# Side-chain replacements in an antibody Fv against ribosomal protein uS17

The binder covered a patch of β-strands and adjoining loops on bacterial small ribosomal subunit protein uS17, including the target's C-terminal tail. All structures and binding outcomes here were predicted by computation, and none was measured.

Target: MPKRVLQGTVVSDKGDKTVVVKVERRFTHPLFKKTVRRTKNYHAHDEGNVFKVGDEVLIQESKPISKTKSWVVLEKSGQA

Starting Fv: VH: QVQLLESGGGLVQPGGSLRLSCAASGFTISSYAMSWVRQAPGKGLEWVSGIDFLGGMTYYADSVKGRFTISRDNSKNTLYLQMNSLRAEDTAVYYCARGTPGSFNLSLFLYWGQGTLVTVSS VL: QSVLTQPPSASGTPGQRVTISCSGSSSNIGIAQVSWYQQLPGTAPKLLIYKNNQRASGVPDRFSGSKSGTSASLAISGLQSEDEADYYCSALDVSLAIAVFGGGTKLTVL

Predicted structure:
């Protein structure tokens, strides 16, 4: 069972104990040999309601916290 | 006042088993991420195992996966580490450590117990 | 071999400033928060710095932390004899999905 950790940006903090985190992936398109950027939004659990829109965060895959939420926020991510 | 008191260490032969306990006072362990961190004699710190907020997920270093089991008993406010199939390289002082309140993060250790020594030797 | 690299030793005289480096990678220090721990001889580790540069409660302001890129640094100004201890950095490693430590630095006060 994967317990992946991803980095993303909080784009919504309006839900109770829930943030929406945008994660960007970059890869080289195999046919065109160009960098391609894709994003995906994850609903992550924020037990203390402490993370705000614009925060860079690390999220981890977990057992479902609720029907639609199987990620948890670990900490703020970023450079000093 | 927050206190953590480890017990259950001792001398055990290779292939043996041992169960460590960490009695917590001054806080409710089910509200925190809890970890076991070990230190072989004369060596550095190594994270061993953790259990996240409310006991939802358990985590293990590759070196102990399949042999060690972390658990907690909320009624006794106590964290456990069941260690099976012990090897000489498991010889270390084992520390119990507490994270932040309501945390799923197992990488920050705010409070530490005094440790209990486990020696695995013939 | 530890995931994070620290010098095995450091030294200074009372009153001096000493820095201890911690080198990691983009999968740990480059992306995750750094913590520092002090371990006096025969005792359990004690948290000094968390969130890269925040002092834990009761830690004197002569201890400071920083990070840049994939490296972190602990600085101790006004060095005192009681600062003689082992120092460890740590961070989450996102590839391993666990906490990782440096190998430790033994600080000697001359």
């Amino acid at each position: 069972m994967p317990k992946r950790v991803l980095q993303g940006t909080v784009v919504s903090d309006k839900g109770d104990k829930t943030v929406v985190v945008k994660v960007e992936r970059r890869f080289t398109h195999p046919l065109f040999k160009k960098t391609v950027r894709r994003t995906k939004n994850y609903h992550a659990h924020d037990e203390g309601n402490v993370f705000k829109v614009g925060d860079e965060v690390l999220i981890q895959e977990s057992k479902p916290i609720s029907k639609t939420k199987s990620w948890v926020v670990l900490e703020k991510s970023g450079q000093a | 006042q927050v206190q953590l008191l480890e017990s259950g260490g001792g001398l055990v032969q290779p292939g043996g088993s041992l169960r460590l306990s960490c009695a917590a006072s001054g806080f409710t362990i089910s509200s925190y991420a809890m970890s076991w961190v070990r230190q072989a004699p004369g060596k550095g710190l190594e994270w061993v195992s953790g259990i996240d907020f409310l006991g939802g997920m358990t985590y293990y270093a590759d070196s102990v996966k399949g042999r060690f089991t972390i658990s907690r008993d909320n009624s006794k406010n106590t964290l456990y580490l069941q260690m099976n199939s012990l090897r000489a390289e498991d010889t270390a002082v084992y520390y119990c450590a507490r994270g932040t309140p309501g945390s799923f993060n197992l990488s920050l250790f705010l409070y530490w117990g005094q440790g209990t020594l486990v020696t695995v030797s013939s | 071999q530890s995931v994070l690299t620290q010098p095995p030793s450091a030294s200074g005289t009372p009153g001096q400033r000493v820095t201890i480096s911690c080198s990691g990678s983009s999968s740990n220090i480059g992306i995750a928060q750094v913590s520092w721990y002090q371990q006096l001889p025969g005792t359990a580790p004690k948290l000094l710095i968390y969130k890269n540069n925040q002092r834990a409660s009761g830690v004197p302001d002569r201890f400071s932390g920083s990070k840049s890129g994939t490296s972190a640094s602990l600085a101790i100004s006004g060095l005192q004899s009681e600062d003689e201890a082992d120092y460890y950095c740590s961070a989450l490693d996102v590839s391993l999905a666990i906490a990782v430590f440096g190998g430790g630095t033994k600080l000697t006060v001359l």

Residues are numbered sequentially along each chain, with no antibody numbering scheme. At the start, the heavy chain met target K3, H45, E47, Q60, K63, V72 and E75. The light chain covered target V5, Q7 and L58 and followed the tail from E75 to A80. Each variant was built on the best design so far and compared with it.

## 1. Heavy-chain F104Y and light-chain Q33W

Replacing F with Y at heavy-chain position 104 and Q with W at light-chain position 33 was expected to reduce affinity sharply. F104, in CDR-H3, had rested against target H45 and V72, while Q33, in CDR-L1, had hydrogen-bonded to E75 and the K76 backbone. The variant could not be placed reliably. A buried hydroxyl or an oversized indole might have been responsible, but the two were not separated. Both were dropped.

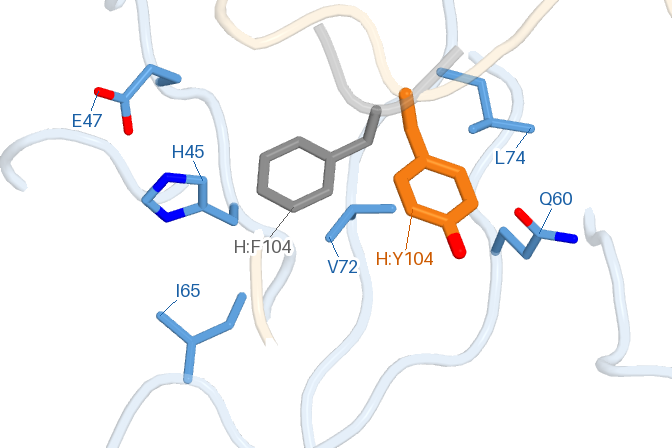
Heavy-chain F104Y, with the old side chain in gray, the new one in orange and target residues including H45 and V72 in blue. Here and below, any dashes link polar atoms that lie close in one sampled model; the description keeps to bonds found in a majority of the models.

## 2. Heavy-chain F53W

With F to W at heavy-chain position 53, the Fv was expected to be a much weaker binder. This CDR-H2 phenylalanine had lain against target E47, and with tryptophan no dependable complex emerged. The larger ring may not have fitted there, and F53 stayed.

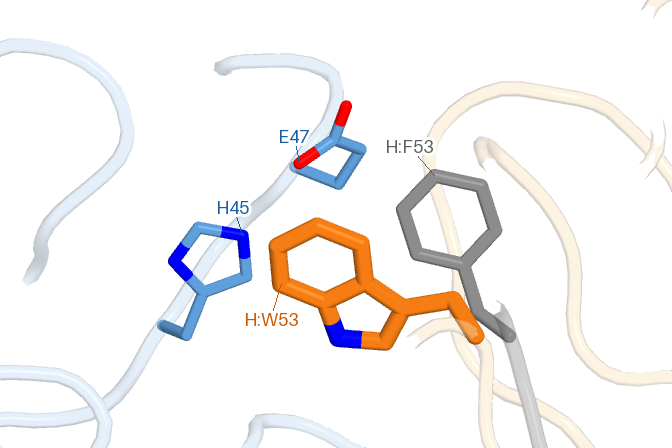
Heavy-chain F53W beside target H45 and E47.

## 3. Light-chain G30F

G to F at light-chain position 30 was expected to enhance affinity. The CDR-L1 glycine had made no consistent contact. Phenylalanine lay against target Q79 and hydrogen-bonded to it through its own backbone, and light-chain framework G69 also gained a backbone hydrogen bond to Q79. The ring probably helped to steady the tail. This became the best design so far.

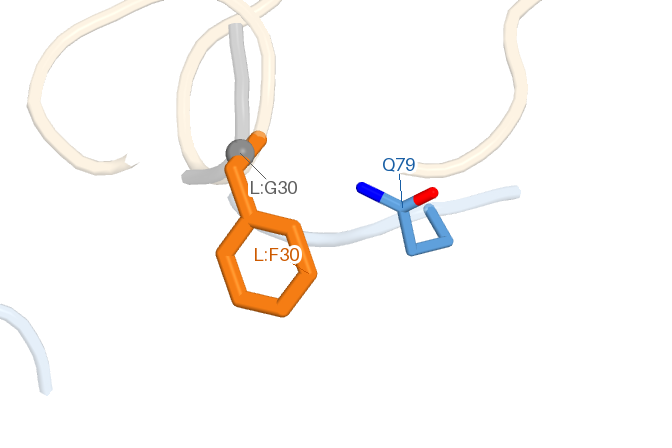
Light-chain G30F next to target Q79.

## 4. Heavy-chain F53T and N105F

A far weaker binder was expected from F to T at position 53 combined with N to F at position 105, both in the heavy chain. F53 had covered target E47, and N105, in CDR-H3, had touched L74 and hydrogen-bonded to its backbone and to E75. No trustworthy binding mode remained. Threonine offers less surface and the phenyl ring cannot form those bonds, so either could have mattered. Neither was kept.

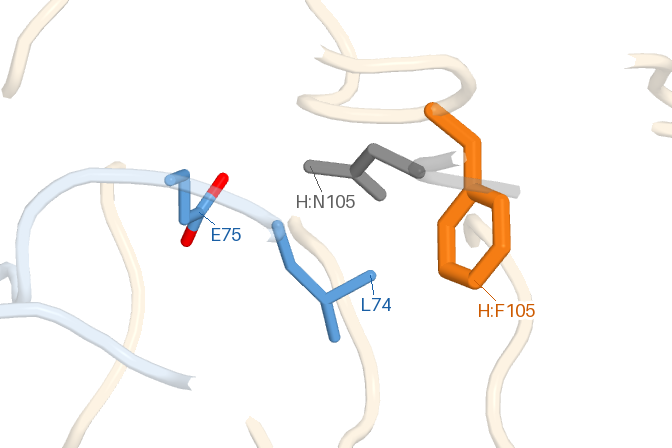
Heavy-chain N105F near target L74 and E75.

## 5. Light-chain L96K

The replacement of L with K at light-chain position 96 was expected to reduce affinity. The CDR-L3 leucine had no lasting contact, and lysine only grazed target P2. The contacts did not explain the loss, and leucine was retained.

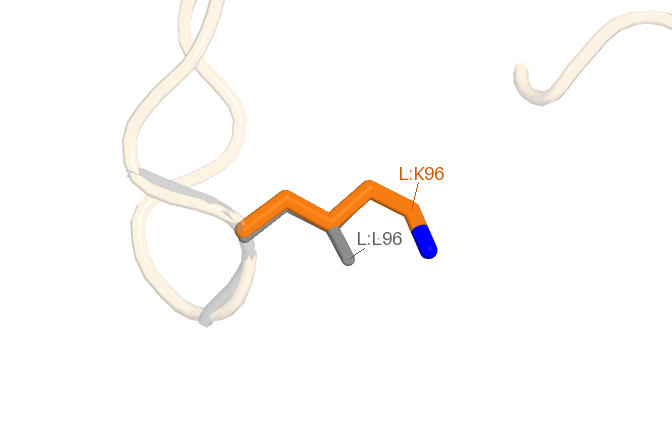
Light-chain L96K, with no target residue close enough to be drawn.

## 6. Light-chain I31F

I to F at light-chain position 31 was expected to make a much weaker binder. In CDR-L1, the I31 side chain had sat against target Q7 and L58 while its backbone hydrogen-bonded to S77 and G78. With phenylalanine the placement became uncertain, perhaps because the site needed a compact aliphatic shape. The variant was discarded.

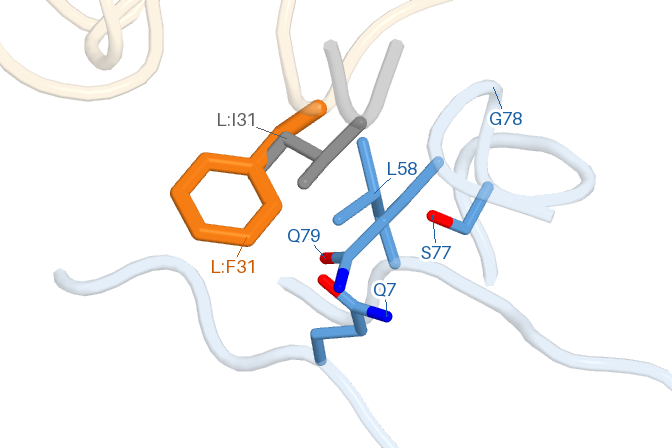
Light-chain I31F among target Q7, L58, S77 and G78.

## 7. Light-chain A97T

A steep reduction in affinity was expected for A to T at light-chain position 97. This CDR-L3 alanine had only brushed target K3, V5 and Q60, yet threonine left no convincing complex. There may have been too little room for a β-branched side chain, so alanine remained.

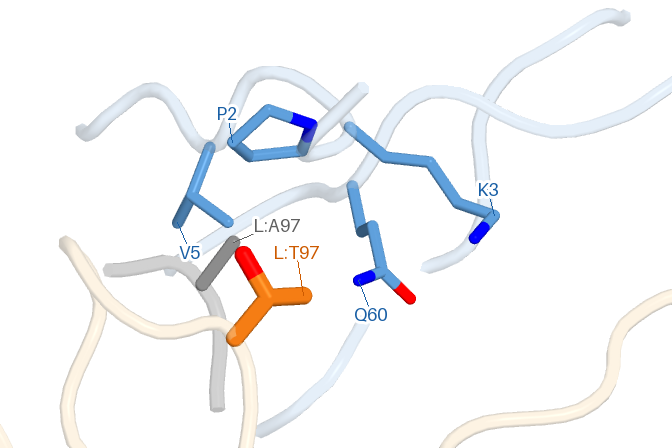
Light-chain A97T facing target K3, V5 and Q60.

## 8. Light-chain I29S

Changing I to S at light-chain position 29 was expected to reduce affinity greatly. I29 had no regular target contact, but the variant could not be docked with confidence. A hydrophobic residue here commonly anchors CDR-L1 in its own domain, and serine may have loosened the loop. It was not adopted.

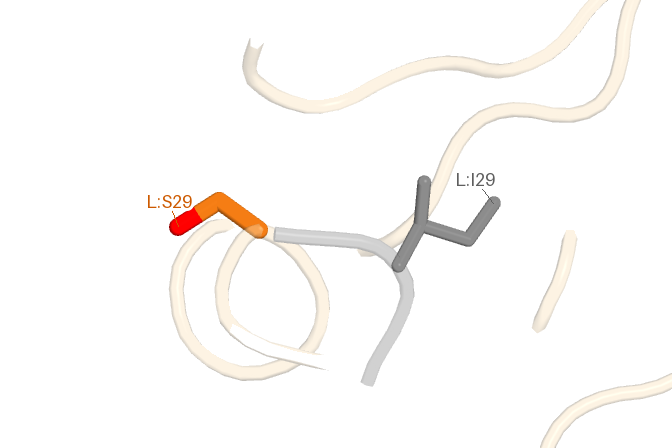
Light-chain I29S laid onto the earlier design's pose, with no target residue near enough to be drawn.

## 9. Heavy-chain N105Q and light-chain L92H

The variant with N to Q at heavy-chain position 105 and L to H at light-chain position 92 was expected to be a weaker binder. Q105 still hydrogen-bonded to target E75 and lay against it, but lost asparagine's contact and backbone bond with L74. In CDR-L3, H92 leaned on L74, where leucine had lightly touched V5, L58 and L74. The longer amide may have missed the target backbone, although the cost could not be assigned to either replacement. Both were set aside.

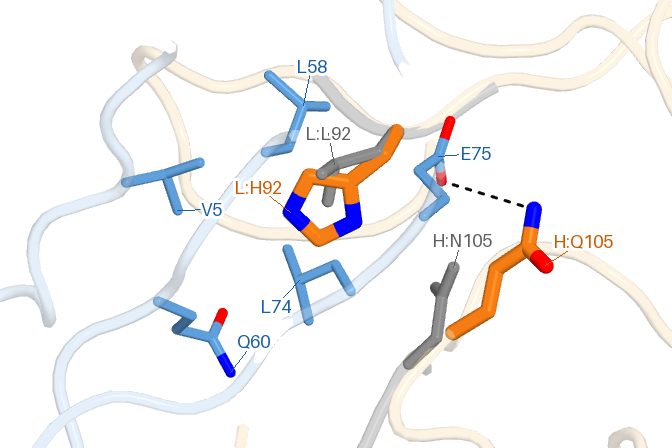
Heavy-chain N105Q and light-chain L92H with target V5, L58, L74 and E75.

## 10. Light-chain Q33S

Q to S at light-chain position 33 was expected to reduce affinity. Serine kept the backbone hydrogen bond to target E75 and added one from its hydroxyl, but lost glutamine's close packing against that residue. The new bond apparently did not make up for this, and Q33 stayed.

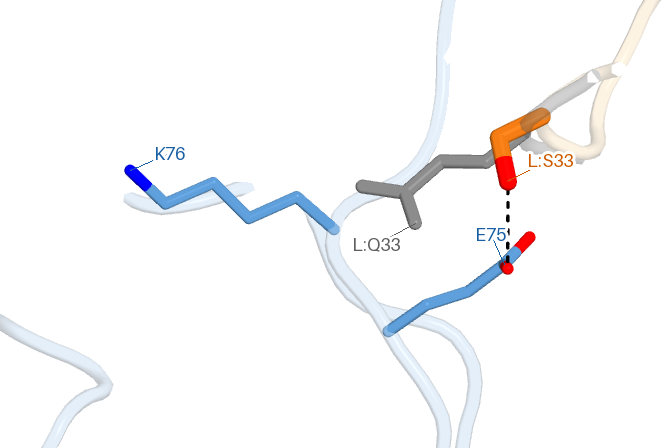
Light-chain Q33S beside target E75 and K76.

## 11. Light-chain I29P

With I to P at light-chain position 29, a much weaker binder was expected. Again, replacing a residue with no stable target contact left the complex poorly defined. Like serine, proline may have failed to support CDR-L1 as isoleucine did. The replacement was dropped.

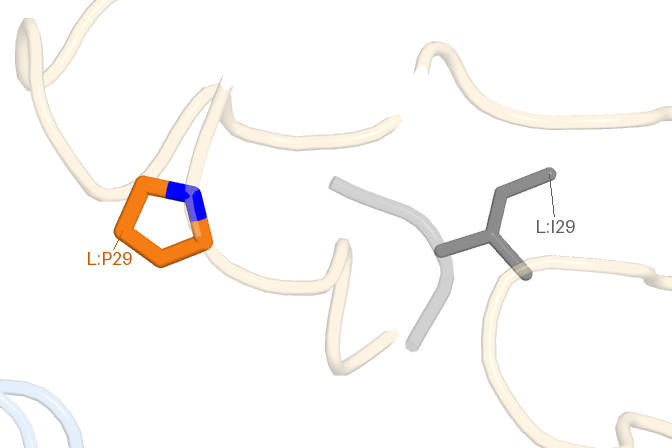
Light-chain I29P laid onto the earlier design's pose, with no target residue within drawing range.

## 12. Light-chain L92Y

Replacing L with Y at light-chain position 92 was expected to reduce affinity severely. Leucine had just reached target V5, L58 and L74, and tyrosine gave no reliable arrangement. Together with the H92 variant, this suggested that rings suited the space poorly, though only tyrosine was tried alone. L92 was kept.

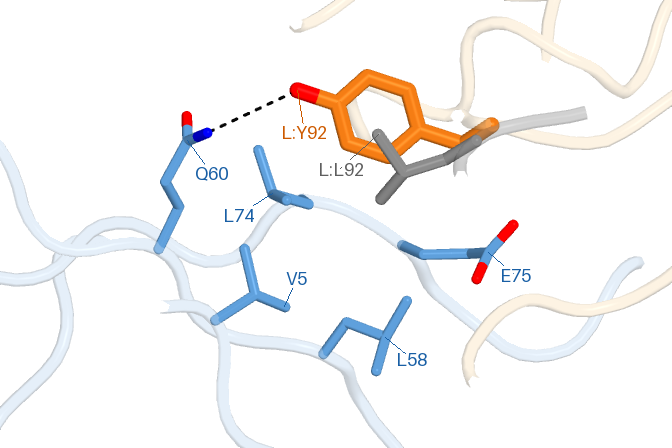
Light-chain L92Y near target V5, L58 and L74.

## 13. Heavy-chain G56L

A stronger binder was expected from G to L at heavy-chain position 56. The CDR-H2 glycine had made no persistent contact, whereas leucine settled against target K63. Lysine's long hydrocarbon stem can partner a nonpolar side chain, which plausibly explained the gain. L56 joined light-chain F30 in the best design so far.

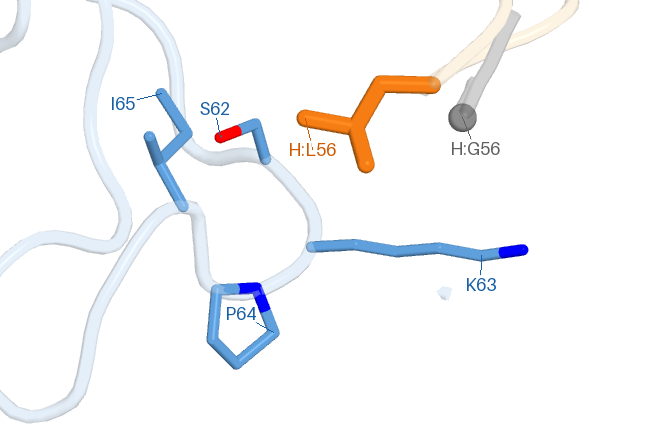
Heavy-chain G56L beside the target loop from S62 to I65.

## 14. Light-chain Q33H

Q to H at light-chain position 33 was expected to give a weaker binder. Histidine preserved the contacts with target E75 and added a hydrogen bond to the K76 backbone. Elsewhere, however, light-chain F30 lost its hold on Q79 and heavy-chain L56 came away from K63. The ring may have shifted how the Fv sat, so glutamine remained.

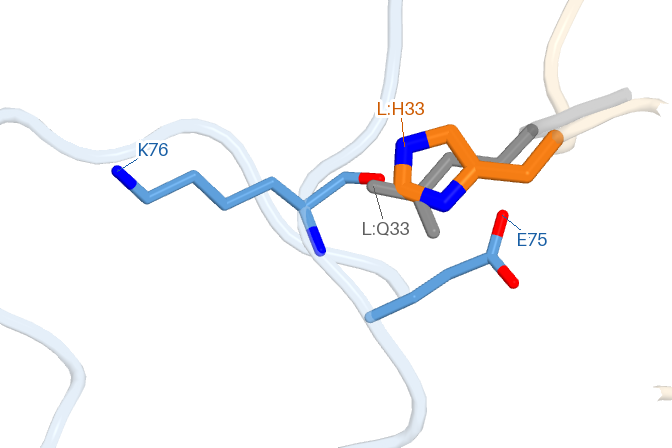
Light-chain Q33H with target E75 and K76.

## 15. Light-chain I31Q

The replacement of I with Q at light-chain position 31 was expected to reduce affinity markedly. The backbone bonds to target S77 and G78 survived, but the contact with L58 disappeared, as did the bonds from light-chain F30 and G69 to Q79. Since phenylalanine had also fared badly, the site seemed to need both isoleucine's shape and its nonpolar character. I31 was retained.

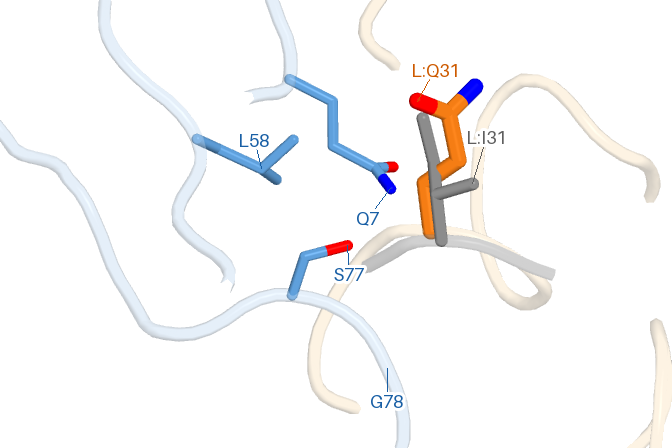
Light-chain I31Q among target Q7, L58, S77 and G78.

## 16. Heavy-chain G102Y and light-chain A97G

Together, G to Y at heavy-chain position 102 and A to G at light-chain position 97 were expected to enhance affinity. Y102, in CDR-H3, only skimmed target E47, as glycine had. G97 stayed lightly in touch with V5 and Q60 but no longer reached K3. These contacts did not account for the gain. Relief of crowding at position 97 would fit the threonine result, but neither replacement could be credited alone. Both were carried forward.

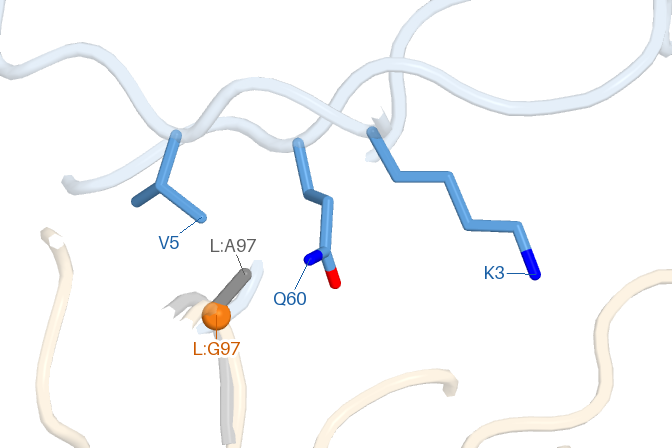
Light-chain A97G facing target K3, V5 and Q60.

## The final design

Variant 16 was the best overall, carrying heavy-chain G56L and G102Y and light-chain G30F and A97G. It was expected to be a much stronger binder than the starting Fv, although its modelled interface was only moderately confident.

Final Fv: VH: QVQLLESGGGLVQPGGSLRLSCAASGFTISSYAMSWVRQAPGKGLEWVSGIDFLGLMTYYADSVKGRFTISRDNSKNTLYLQMNSLRAEDTAVYYCARGTPYSFNLSLFLYWGQGTLVTVSS VL: QSVLTQPPSASGTPGQRVTISCSGSSSNIFIAQVSWYQQLPGTAPKLLIYKNNQRASGVPDRFSGSKSGTSASLAISGLQSEDEADYYCSALDVSLGIAVFGGGTKLTVL

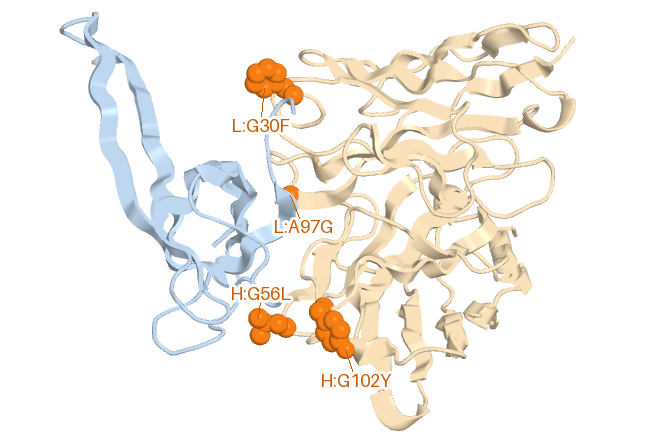
The whole final complex, with the target in pale blue, the binder in pale orange and side chains that differ from the start as orange spheres.

## What the predictions favored on uS17

On the light chain, the predictions favored a CDR-L1 that held the target's tail through backbone hydrogen bonds, helped by framework K67 and G69. They preferred phenylalanine at position 30 against target Q79, isoleucine at 31 against Q7 and L58, and glutamine at 33 along E75. Behind these, I29 appeared to support the loop. Near target V5 and L58, aliphatic L92 and V94 persisted, with a very small residue at 97.

On the heavy chain, they favored leucine at position 56 against target K63 and I65, and phenylalanine over tryptophan at 53 against E47. F104 against H45 and V72, and the short amide of N105 at L74 and E75, were retained but never varied alone. M57, T58 and Y59, which engaged target K3, Q60, S62 and K63 between them, went untested.

The clearest predicted gains came from giving nonpolar side chains to glycine positions beside the target. The predictions argued against extra bulk at heavy-chain 53 and light-chain 31, 92 and 97, against serine or proline at light-chain 29, lysine at 96 or glutamine at 31, and against gaining a hydrogen bond at the expense of existing packing.